The surface this antibody covers is a mixed one: the edge of a β-strand region, with hydrophobic and charged side chains side by side, flanked by two loops. It belongs to translation initiation factor 1A from an archaeon of the TACK group, a protein that helps ribosomes begin translation. Every structure below is modelled, and every effect on binding is a computed prediction, not a laboratory result.

Target sequence: MSKRKEDREEVERSLDAEMEELLPADELEIFGRVLEPLGKGHFRVECIDNLIRICRVRGKLRGRRAWIKRGDIVLISLWPFQRTKGDIVVRYDRQQVEWLIEKGYIPRDWATLEEG

Starting antibody, VH then VL: VH: EVQLQESGPSLVKPSQTLSLTCSVTGDYLYFQYWSWIRKFPGNKLEYMGYIYYSGSTTYHPSLKSRISITRDTSKNQHYLQLSSVTTEDTATYYCANLSYGYWGEGTLVTVSA VL: DIVLTQSPATLSVTPGDSVSLSCRASQSVDMNLHWYQQKSHESPRLLIKYATTLVSGIPSRFSGSGSGTDFTLSINSVETEDFGMYFCQQQNSDPYTFGGGTKLEIK

Modelled complex:
């Protein structure tokens, strides 16, 4: 009990530090959930501000490179002057998504839809 | 669940500033957009503007000279100020989180001499 | 400003009827069109987001269709609890706008 609690708390502190650079830096970065690929590196993304955007992967993702697929939780860098466009700059893995949910940064129903 | 409640005076005189508070309780979500919407007599709805968690705001252009939306994250509150009101500002005022479709109960503000 | 025109202004039906409510946008709003219900003495309730996505907890008799400029909210087999006002709302372009509403009332 005590040792497992200490290990979990240490992992949380390490994940906290990792996530610091992966959270929205300002109002031009927003969380999204990938709804569908559109081809040619473009995706339809539901954003937390209740707006669907057409987004593309910009060069190298922050963190690790990953395939983007339906259901992924992402960070979008918004295009100036094009409200419905953005670049995917982060793709969160399962542990990171759980962290975001526990912190109250994204809704639980964005990540748990396959149960059942 | 998130619950929103508007509060403030129900009667304001012309040329004064209308000031309302939105209090948020329940399962608060960080990185959220908080909106003010009003419903005029005759069931016409107008989106007034929103504030993001960072303090960044976007306002309806027709209101931008008179509107201010601010917030206090330590109190889970955000505020509407609308200056130089006229009788045309009489409406039911709502605060809302549009991402989840949560609206406050609304508060009727009457602007009358 | 993007104008959302809802029709009809009033729709009188008997419980059990199936109905369709129209919302037309003056410019394309892509899929960024949402549907709200507001019953007497209640706050608006979000039914459909992104034109077609049913919100969790909303009965499956509600559905949305359309994109661009022409949108429809459908209610399959209207129930007595469904009577009230219905509004469409767009967030594609600033300023955000609402439609004028459709009143669904008992015949």
């Amino acid at each position: 009990m005590s040792k497992r609690k200490e290990d979990r708390e240490e992992v949380e502190r390490s994940l906290d530090a990792e996530m610091e650079e992966l959270l929205p830096a300002d109002e031009l970065e927003i969380f999204g959930r990938v709804l569908e690929p559109l081809g040619k590196g473009h995706f339809r993304v539901e954003c937390i501000d209740n707006l669907i955007r057409i987004c593309r992967v910009r060069g190298k993702l922050r963190g690790r490179r990953a395939w983007i697929k339906r259901g992924d939780i992402v960070l979008i860098s918004l295009w100036p002057f094009q409200r419905t466009k953005g670049d995917i700059v982060v793709r969160y893995d399962r542990q990171q998504v759980e962290w975001l949910i526990e912190k109250g940064y994204i809704p639980r129903d964005w990540a748990t839809l396959e149960e059942g | 669940e998130v619950q929103l409640q508007e509060s403030g005076p129900s009667l304001v005189k012309p040329s004064q500033t209308l000031s309302l508070t939105c209090s948020v309780t329940g399962d608060y979500l960080y990185f959220q957009y908080w909106s003010w919407i009003r419903k005029f007599p005759g069931n016409k709805l107008e989106y007034m503007g929103y504030i993001y968690y960072s303090g960044s705001t976007t306002y309806h252009p027709s209101l931008k000279s008179r509107i201010s939306i601010t917030r206090d994250t330590s109190k889970n509150q955000h505020y509407l100020q609308l200056s130089s009101v006229t009788t045309e500002d009489t409406a039911t005022y709502y605060c809302a989180n549009l991402s989840y479709g949560y609206w406050g109960e609304g508060t009727l503000v009457t602007v009358s001499a | 400003d993007i104008v959302l025109t809802q029709s009809p202004a009033t729709l009188s039906v008997t419980p059990g009827d199936s109905v369709s409510l129209s919302c037309r946008a003056s410019q394309s709003v892509d899929m960024n069109l949402h549907w709200y219900q507001q019953k007497s003495h209640e706050s608006p309730r979000l039914l459909i987001k992104y034109a077609t996505t049913l919100v969790s907890g909303i009965p499956s008799r509600f559905s949305g269709s359309g994109s661009g400029t022409d949108f429809t909210l459908s209610i399959n087999s209207v129930e007595t609890e469904d009577f009230g006002m219905y509004f469409c709302q767009q967030q594609n372009s600033d300023p955000y706008t609402f439609g004028g509403g459709t009143k669904l009332e008992i015949k």

Residues are numbered sequentially along each chain, not by an antibody scheme. Binder residues always carry the label VH or VL; a residue without one belongs to the target.

In the starting model, VH reaches both flanking loops. CDR-H1 and Y100 of CDR-H3 lie against the loop from G104 to P107, while CDR-H2 sits by E27. VL covers the middle, around N50, L51 and I52, with E46 and R83 nearby. This antibody is the first baseline. Each mutant is compared with the baseline of the moment, and replaces it only if it outperforms it.

## Mutant 1: VH positions 30, 32 and 54

The mutations are Y to F at position 30 and Q to N at position 32 in CDR-H1, and S to N at position 54 in CDR-H2, all in VH. VH Y30 shares a backbone hydrogen bond with G104 and packs against Y105. VH Q32 only grazes I48, and VH S54 only grazes E27.

In silico, this mutant underperforms the baseline, which stays. VH F30 keeps the backbone bond but loses Y105, VH N32 has no lasting contact, and VH N54 skims P24, D26 and E27. VL Q91 and VL Y96 also let go of R83. Asparagine is shorter than glutamine, which may explain the loss at position 32, but the three mutations cannot be separated.

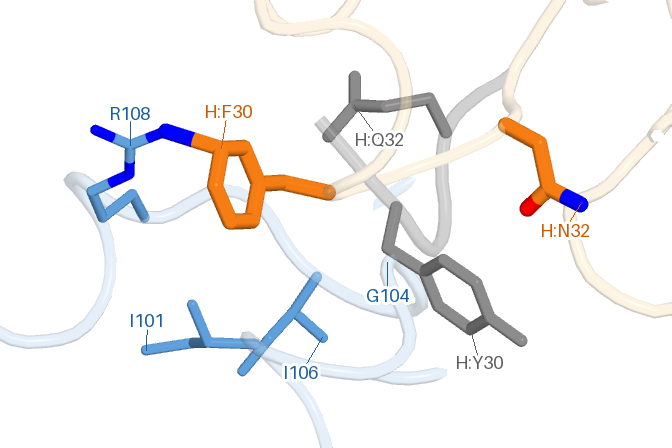
VH Y30F and Q32N near I101, G104, I106 and R108, with the old side chains in gray, the new ones in orange and the target's residues in blue. These views use one predicted model apiece and draw its polar contacts as dashes; the text goes by what most predictions agree on, which may be fewer bonds.

## Mutant 2: VL positions 30 and 93

Two VL loops change: D to R at position 30 in CDR-L1, and S to M at position 93 in CDR-L3. VL D30 has no steady partner, and VL S93 just brushes R83.

The pair underperforms in silico, so the baseline is unchanged. VL R30 only skims T84, and VL M93 touches nothing for long. VH Y52 and VH S56 gain hydrogen bonds to E29 and E27, but VL loses its H34 bond to N50, its K49 salt bridge with E46 and its Q91 bond to R83. One likely factor is that the new arginine finds no acidic partner to repay its charge.

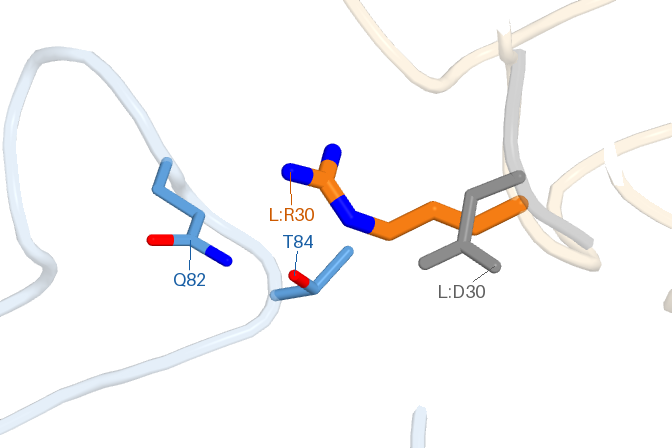
VL D30R, with Q82 and T84 of the target.

## Mutant 3: VH positions 29, 30 and 100

Here VH takes L to F at position 29, Y to H at position 30 and Y to R at position 100. VH L29 packs on G104, VH Y30 holds G104 through its backbone and Y105 through its ring, and VH Y100 packs on P107.

This mutant and the baseline come out about level in silico, and the baseline is kept. VH F29 loses its contact. VH H30 still packs on Y105 but without the backbone bond, and VH R100 trades P107 for a hydrogen bond to the backbone of G104. VL Y50 drops its bond to E46. The new polar contact may roughly offset the lost packing.

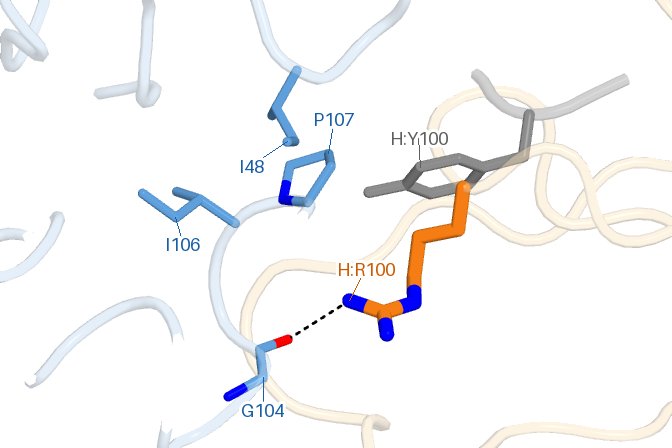
VH Y100R beside I48, G104, I106 and P107.

## Mutant 4: VH positions 54 and 58

Both mutations fall in CDR-H2 of VH: S to M at position 54 and T to N at position 58. VH S54 barely meets E27, and VH T58 has no steady contact.

The mutant outperforms the baseline in silico and becomes the new baseline. VH M54 now packs on P24, D26 and E27, while VH N58 still touches nothing. Around N50, VH S99, VL H34 and VL Q91 form new side-chain hydrogen bonds, though VL H34 gives up its earlier bond to the N50 backbone. Methionine's longer, greasier side chain probably helps by covering more of the loop.

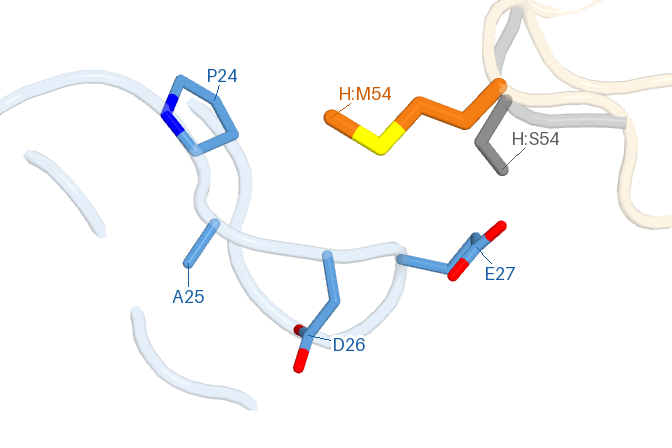
VH S54M against P24, A25, D26 and E27.

## Mutant 5: VH positions 31 and 54, VL position 96

In VH, F becomes Y at position 31 and M becomes I at position 54; in VL, Y becomes F at position 96. VH F31 packs on P24, F31 and Y105, and VH M54 on P24, D26 and E27. VL Y96 both packs on R83 and hydrogen-bonds to it.

The baseline survives, as this mutant underperforms in silico. VH Y31 keeps only Y105, VH I54 only D26, and VL F96 packs on R83 without the hydrogen bond. VL Q91 also loses N50, while VH Y52 gains a bond to the E29 backbone. Isoleucine is shorter than methionine, which fits the thinner cover at position 54.

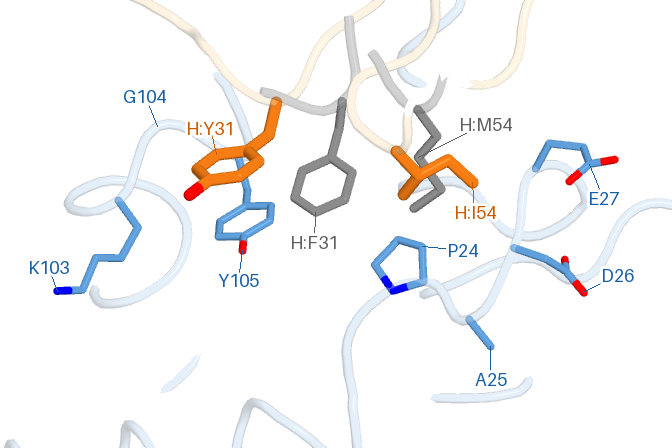
VH F31Y and M54I around P24, A25, D26, E27, K103, G104 and Y105.

## Mutant 6: VH positions 56 and 98

VH changes from S to R at position 56 in CDR-H2 and from L to Y at position 98 in CDR-H3. VH S56 packs on E27; VH L98 hydrogen-bonds to N50 through its backbone.

In silico the result is a near tie, and the baseline stands. VH R56 still packs on E27, and VH Y98 keeps its bond to N50, as a backbone contact can when only the side chain changes. Elsewhere, VH Q32, Y33 and Y52 gain contacts with Y105, I48 and E29, while VH S99, VL H34 and VL Y50 lose hydrogen bonds to N50. Those shifts may cancel out.

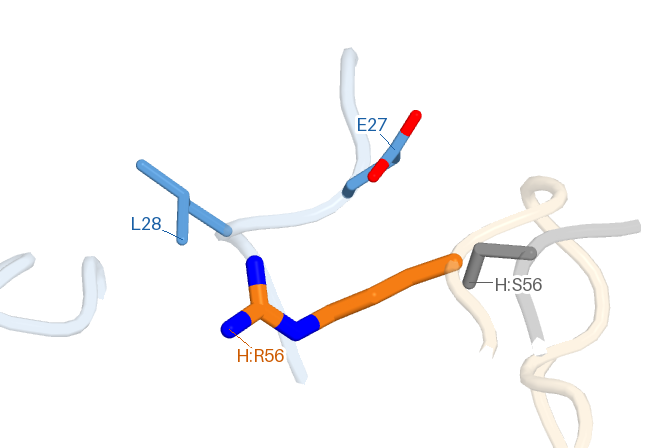
VH S56R with E27 and L28.

## Mutant 7: VH position 30, VL position 50

One mutation is Y to D at position 30 of VH, where the tyrosine packs on Y105. The other is Y to F at position 50 of VL, in CDR-L2, where the tyrosine packs across E46, N50, L51 and I52 and hydrogen-bonds to E46 and N50.

Neither side gains a clear edge in silico, so the baseline remains. VH D30 still rests against Y105. VL F50 keeps all of the old packing but, having no hydroxyl, loses both hydrogen bonds. The retained ring contact may be what makes that loss tolerable.

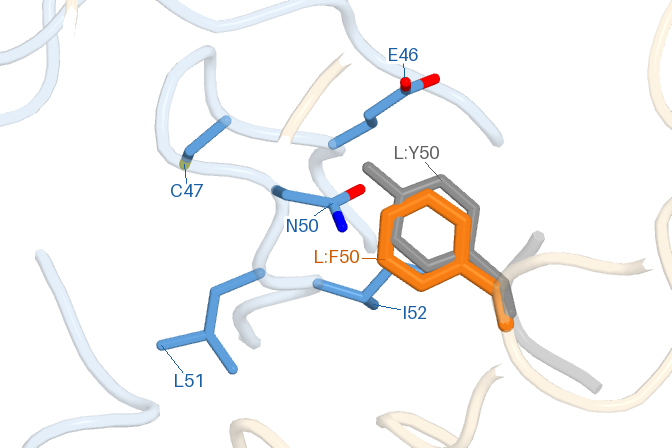
VL Y50F over E46, C47, N50, L51 and I52.

## Mutant 8: VH positions 31 and 100

Two aromatic residues of VH are replaced: F to I at position 31 and Y to H at position 100. The first packs on P24, F31 and Y105, the second on P107.

This mutant underperforms by a wide margin in silico, and the baseline is kept. VH I31 merely brushes I48 and Y105, and VH H100 brushes N50, so both loop contacts fade together. VL Q91 also loses its contacts with N50 and R83. Isoleucine lacks the flat aromatic face of phenylalanine, a plausible part of the cost, but the shares of the two mutations are unknown.

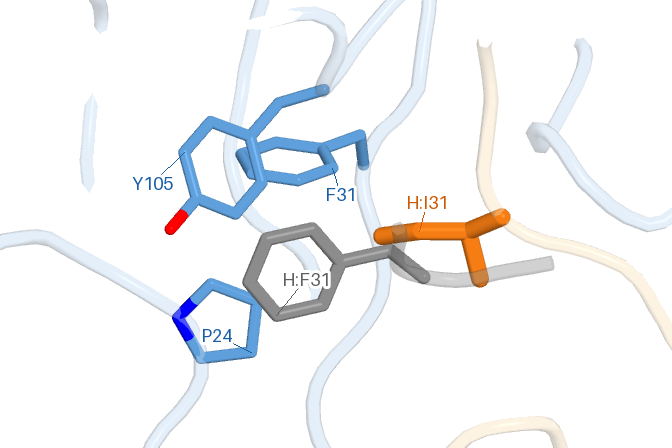
VH F31I near P24, F31 and Y105.

## Mutant 9: VH position 52, VL position 32

VH goes from Y to L at position 52, where the tyrosine packs on E27. VL goes from N to D at position 32 in CDR-L1, where the asparagine packs on L51 and its side chain hydrogen-bonds to the backbone of I52.

In silico, the pair falls short of the baseline and is dropped. VH L52 stays on E27, but VL D32 now packs on T84, and the whole antibody shifts. VH F31 swaps P24 and Y105 for I48, VH Y30 leaves Y105, and VH Y50 and Y53 pick up R83 and E27. A negative charge is probably a poor match for the hydrophobic L51 and I52.

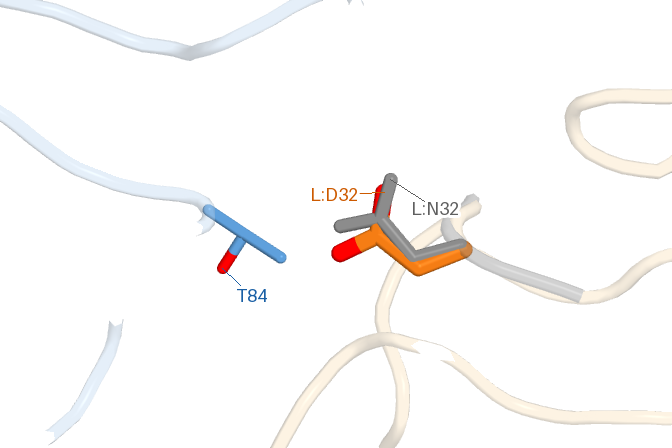
VL N32D with T84.

## Mutant 10: VH position 30, VL position 92

VH Y30, which packs on Y105, becomes W. VL N92 in CDR-L3, which hydrogen-bonds to R83 through its backbone, becomes M.

The mutant roughly equals the baseline in silico and does not replace it. VH W30 still packs on Y105, and VL M92 keeps its backbone bond. VH F31 adds L23, whereas VH S99 loses its bond to the N50 backbone and VL D94 its salt bridge with R83. With both mutated positions holding their old contacts, a small net effect is unsurprising.

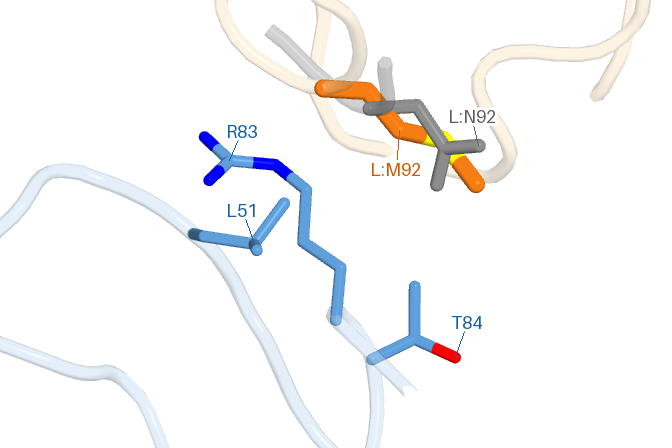
VL N92M beside L51, R83 and T84.

## Mutant 11: VH position 54, VL position 91

The mutations are M to S at position 54 of VH and Q to L at position 91 of VL. VH M54 covers P24, D26 and E27. VL Q91 packs on N50, uses its side chain to hydrogen-bond to N50 and the backbone of D49, and reaches R83 through its backbone.

Once more the baseline holds, since the mutant underperforms in silico. VH S54 grazes E27 alone, and VL L91 grazes L51. VL H34 and VL Y50 also lose bonds to N50 and E46, though VH Y52 gains one to the E29 backbone. Leucine's side chain cannot hydrogen-bond, which probably hurts beside polar N50.

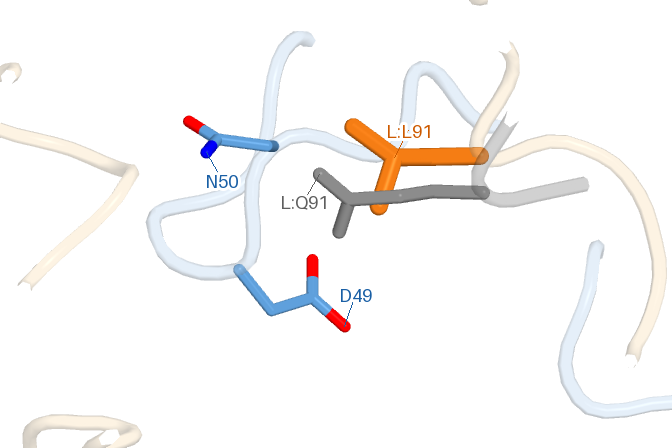
VL Q91L with D49 and N50.

## Mutant 12: VH positions 29 and 100, VL position 91

VH takes L to A at position 29 and Y to F at position 100; VL takes Q to T at position 91. VH L29 hardly meets G104, VH Y100 packs on P107, and VL Q91 has the contacts with D49, N50 and R83 just described.

This mutant outperforms the baseline in silico and takes its place. VH A29 has no steady contact, VH F100 packs on both I106 and P107, and VL T91 packs on N50 and hydrogen-bonds to its backbone. VH F31, Q32 and Y33 gain L23, Y105 and I48, while some hydrogen bonds to N50 and E46 disappear. Phenylalanine, without a polar hydroxyl, may suit I106 and P107 better, but no mutation is tested alone.

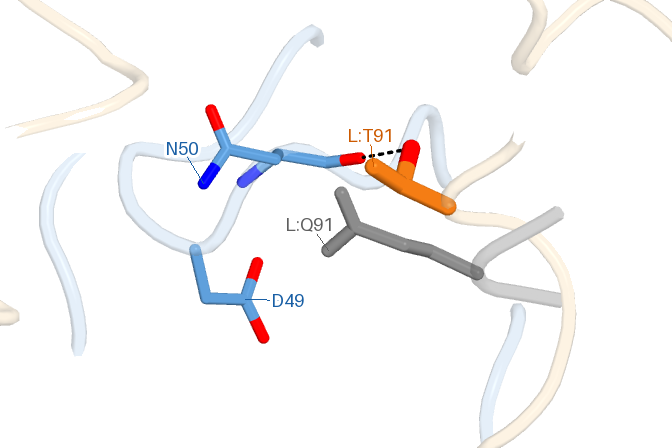
VL Q91T with D49 and N50.

## Mutant 13: VH position 56, VL position 96

VH changes from S to D at position 56, where the serine hydrogen-bonds to E27. VL changes from Y to L at position 96, where the tyrosine's side chain hydrogen-bonds to the backbone of D49.

In silico, the mutant trails the baseline badly, and the baseline stays. VH D56 forms a salt bridge with R83 but leaves E27, VL L96 packs on L51, and VL N32 loses both L51 and I52. An acidic side chain close to acidic E27 is a likely liability, though this pair alone cannot show which mutation matters.

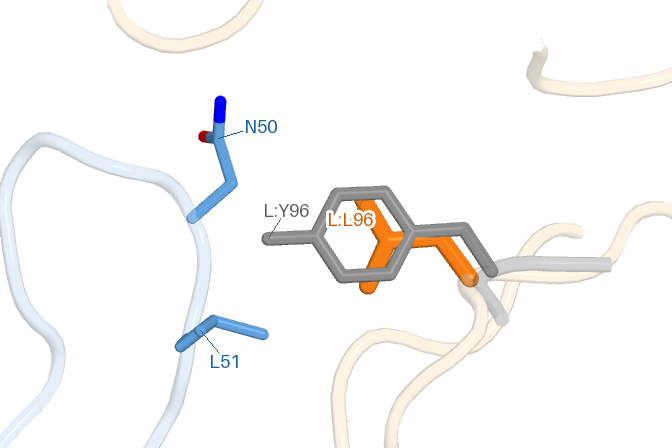
VL Y96L near N50 and L51.

## Mutant 14: VH position 56, VL position 32

S to D at position 56 of VH appears again, now with N to I at position 32 of VL. As before, VH S56 hydrogen-bonds to E27, and VL N32 packs on L51 and bonds to the backbone of I52.

Again the deficit in silico is large, and the baseline is unchanged. VH D56 packs on E27 and forms a salt bridge with R83, while VL I32 packs on I52. VL D94 loses its own salt bridge with R83. Repulsion between VH D56 and E27 would fit both mutants that carry this aspartate.

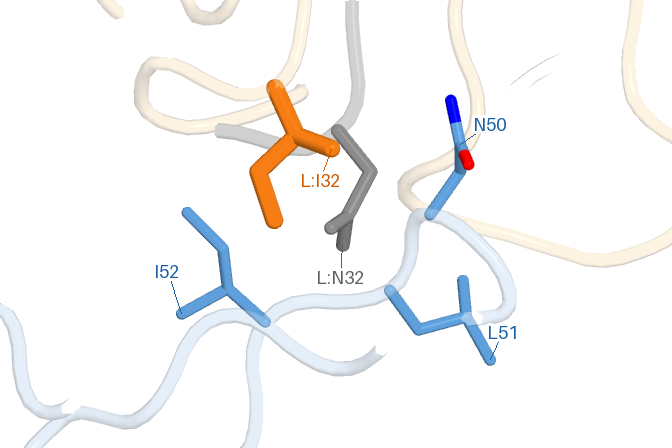
VL N32I over N50, L51 and I52.

## Mutant 15: VL positions 32 and 96

The two VL mutations now come together, N to I at position 32 and Y to L at position 96, with VH S56 left in place. The old residues contact L51 and I52, and the backbone of D49, respectively.

The combination outperforms the baseline in silico and becomes the new one. VL I32 packs on I52, and VL L96 only skims N50 and L51. The antibody shifts: VH A29 settles on G104 and Y105, and VH Y33 on I30, while VH Y30, Q32 and S99 each lose a contact. Isoleucine against I52 is a sensible hydrophobic match. The comparison also points to VH D56 as the likely problem in the previous two mutants.

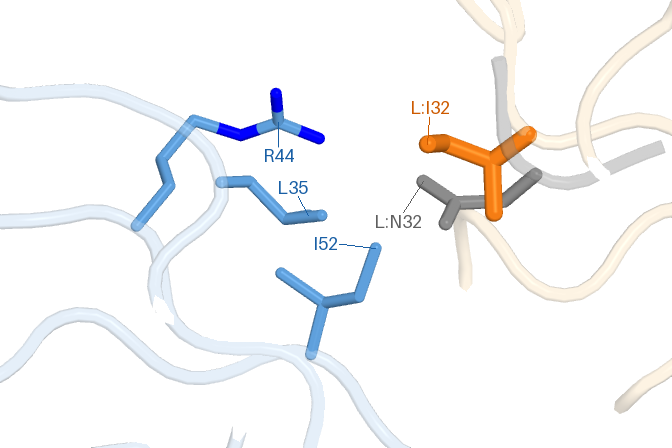
VL N32I with L35, R44 and I52.

## Mutant 16: VH positions 52 and 56

In CDR-H2 of VH, Y becomes M at position 52 and S becomes F at position 56. VH Y52 packs on E27, which VH S56 barely reaches.

The baseline stays in place, because this mutant underperforms in silico. VH M52 moves to I30, and VH F56 packs on L78 and R83. VH Y33 loses I30 and VH F100 loses Y105, while VL Y50 gains L113. The new hydrophobic contacts apparently do not make up for leaving E27 and disturbing those neighbors.

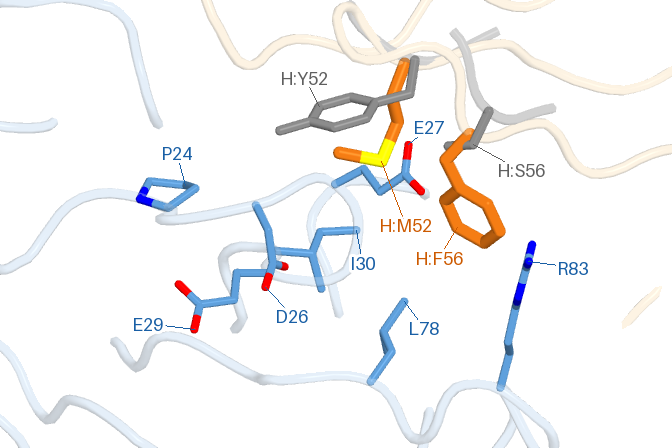
VH Y52M and S56F among P24, D26, E27, E29, I30, L78 and R83.

## Mutant 17: VH positions 29 and 31, VL position 96

VH takes A to L at position 29 and F to Y at position 31; VL takes L to Y at position 96. VH A29 packs on G104 and Y105, VH F31 on L23, P24, F31 and Y105, and VL L96 only grazes N50 and L51.

In silico this mutant underperforms heavily, and the baseline is kept. VH L29 loses its contacts, though VH Y31 keeps all of its own. VL Y96 even gains packing on N50 and L51 and hydrogen bonds to the backbones of D49 and N50. The contacts therefore do not fully explain the drop; leucine may simply be too large for the place alanine fills.

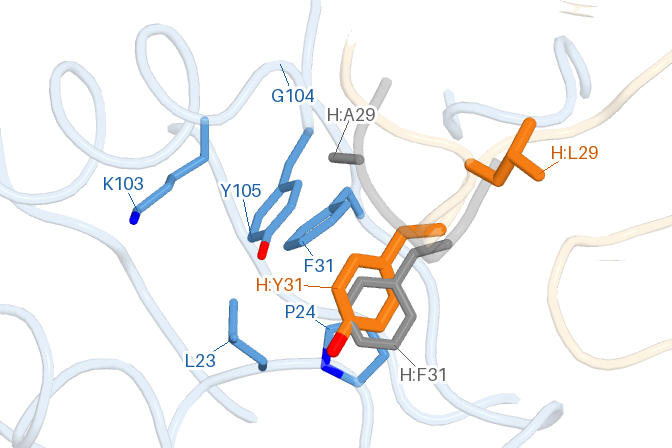
VH F31Y and A29L around L23, P24, F31, K103, G104 and Y105.

## The best design

The best design is mutant 15, which outperforms the starting antibody by a wide margin in silico. It carries A29, M54, N58 and F100 in VH, and I32, T91 and L96 in VL.

Final antibody, VH then VL: VH: EVQLQESGPSLVKPSQTLSLTCSVTGDYAYFQYWSWIRKFPGNKLEYMGYIYYMGSTNYHPSLKSRISITRDTSKNQHYLQLSSVTTEDTATYYCANLSFGYWGEGTLVTVSA VL: DIVLTQSPATLSVTPGDSVSLSCRASQSVDMILHWYQQKSHESPRLLIKYATTLVSGIPSRFSGSGSGTDFTLSINSVETEDFGMYFCQQTNSDPLTFGGGTKLEIK

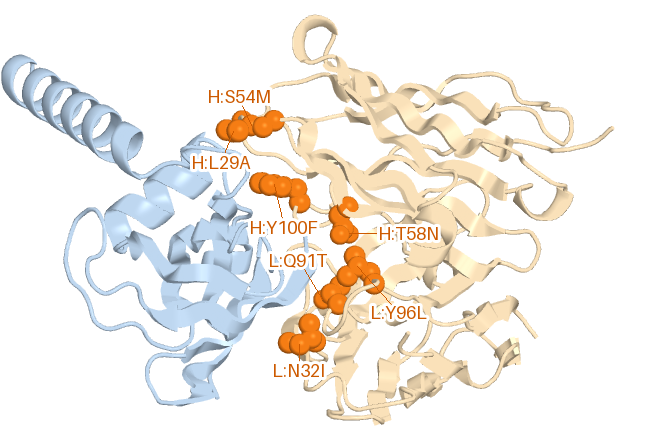
The whole final complex, with the target in pale blue, the binder in pale orange and the side chains that differ from the start as orange spheres.

## What this target wants from a binder

For the loop from G104 to P107, the predictions favor an aromatic, nonpolar residue at VH position 100 and a small one at VH position 29. Phenylalanine and alanine arrive there together, so their shares are uncertain. VH F31 bridges this loop and the L23–P24 stretch; tyrosine and isoleucine there appear only in mutants that underperform. VH position 30 is more forgiving, with histidine, aspartate and tryptophan all found in near ties.

By P24, D26 and E27, a long, flexible hydrophobic side chain at VH position 54 looks best: methionine is favored, while isoleucine and serine occur in weaker mutants. Tyrosine is the safer choice at VH position 52. Avoid aspartate at VH position 56, next to E27; arginine is tolerated there.

In the middle, VL position 32 seems to want a hydrophobic residue against I52, not a charged one. VL position 91 suits a small polar residue that can hydrogen-bond at N50, and leucine fares poorly there. At VL position 96, leucine is favored only in the right company, and its sparse contacts do not say why. VL Y50 offers a ring and hydrogen bonds to R33 and E46, although phenylalanine was tolerated there in an earlier baseline.

The broader lesson is to match each patch with shape and polarity, keep acids away from E27, and not assume that more contacts mean a better predicted binder.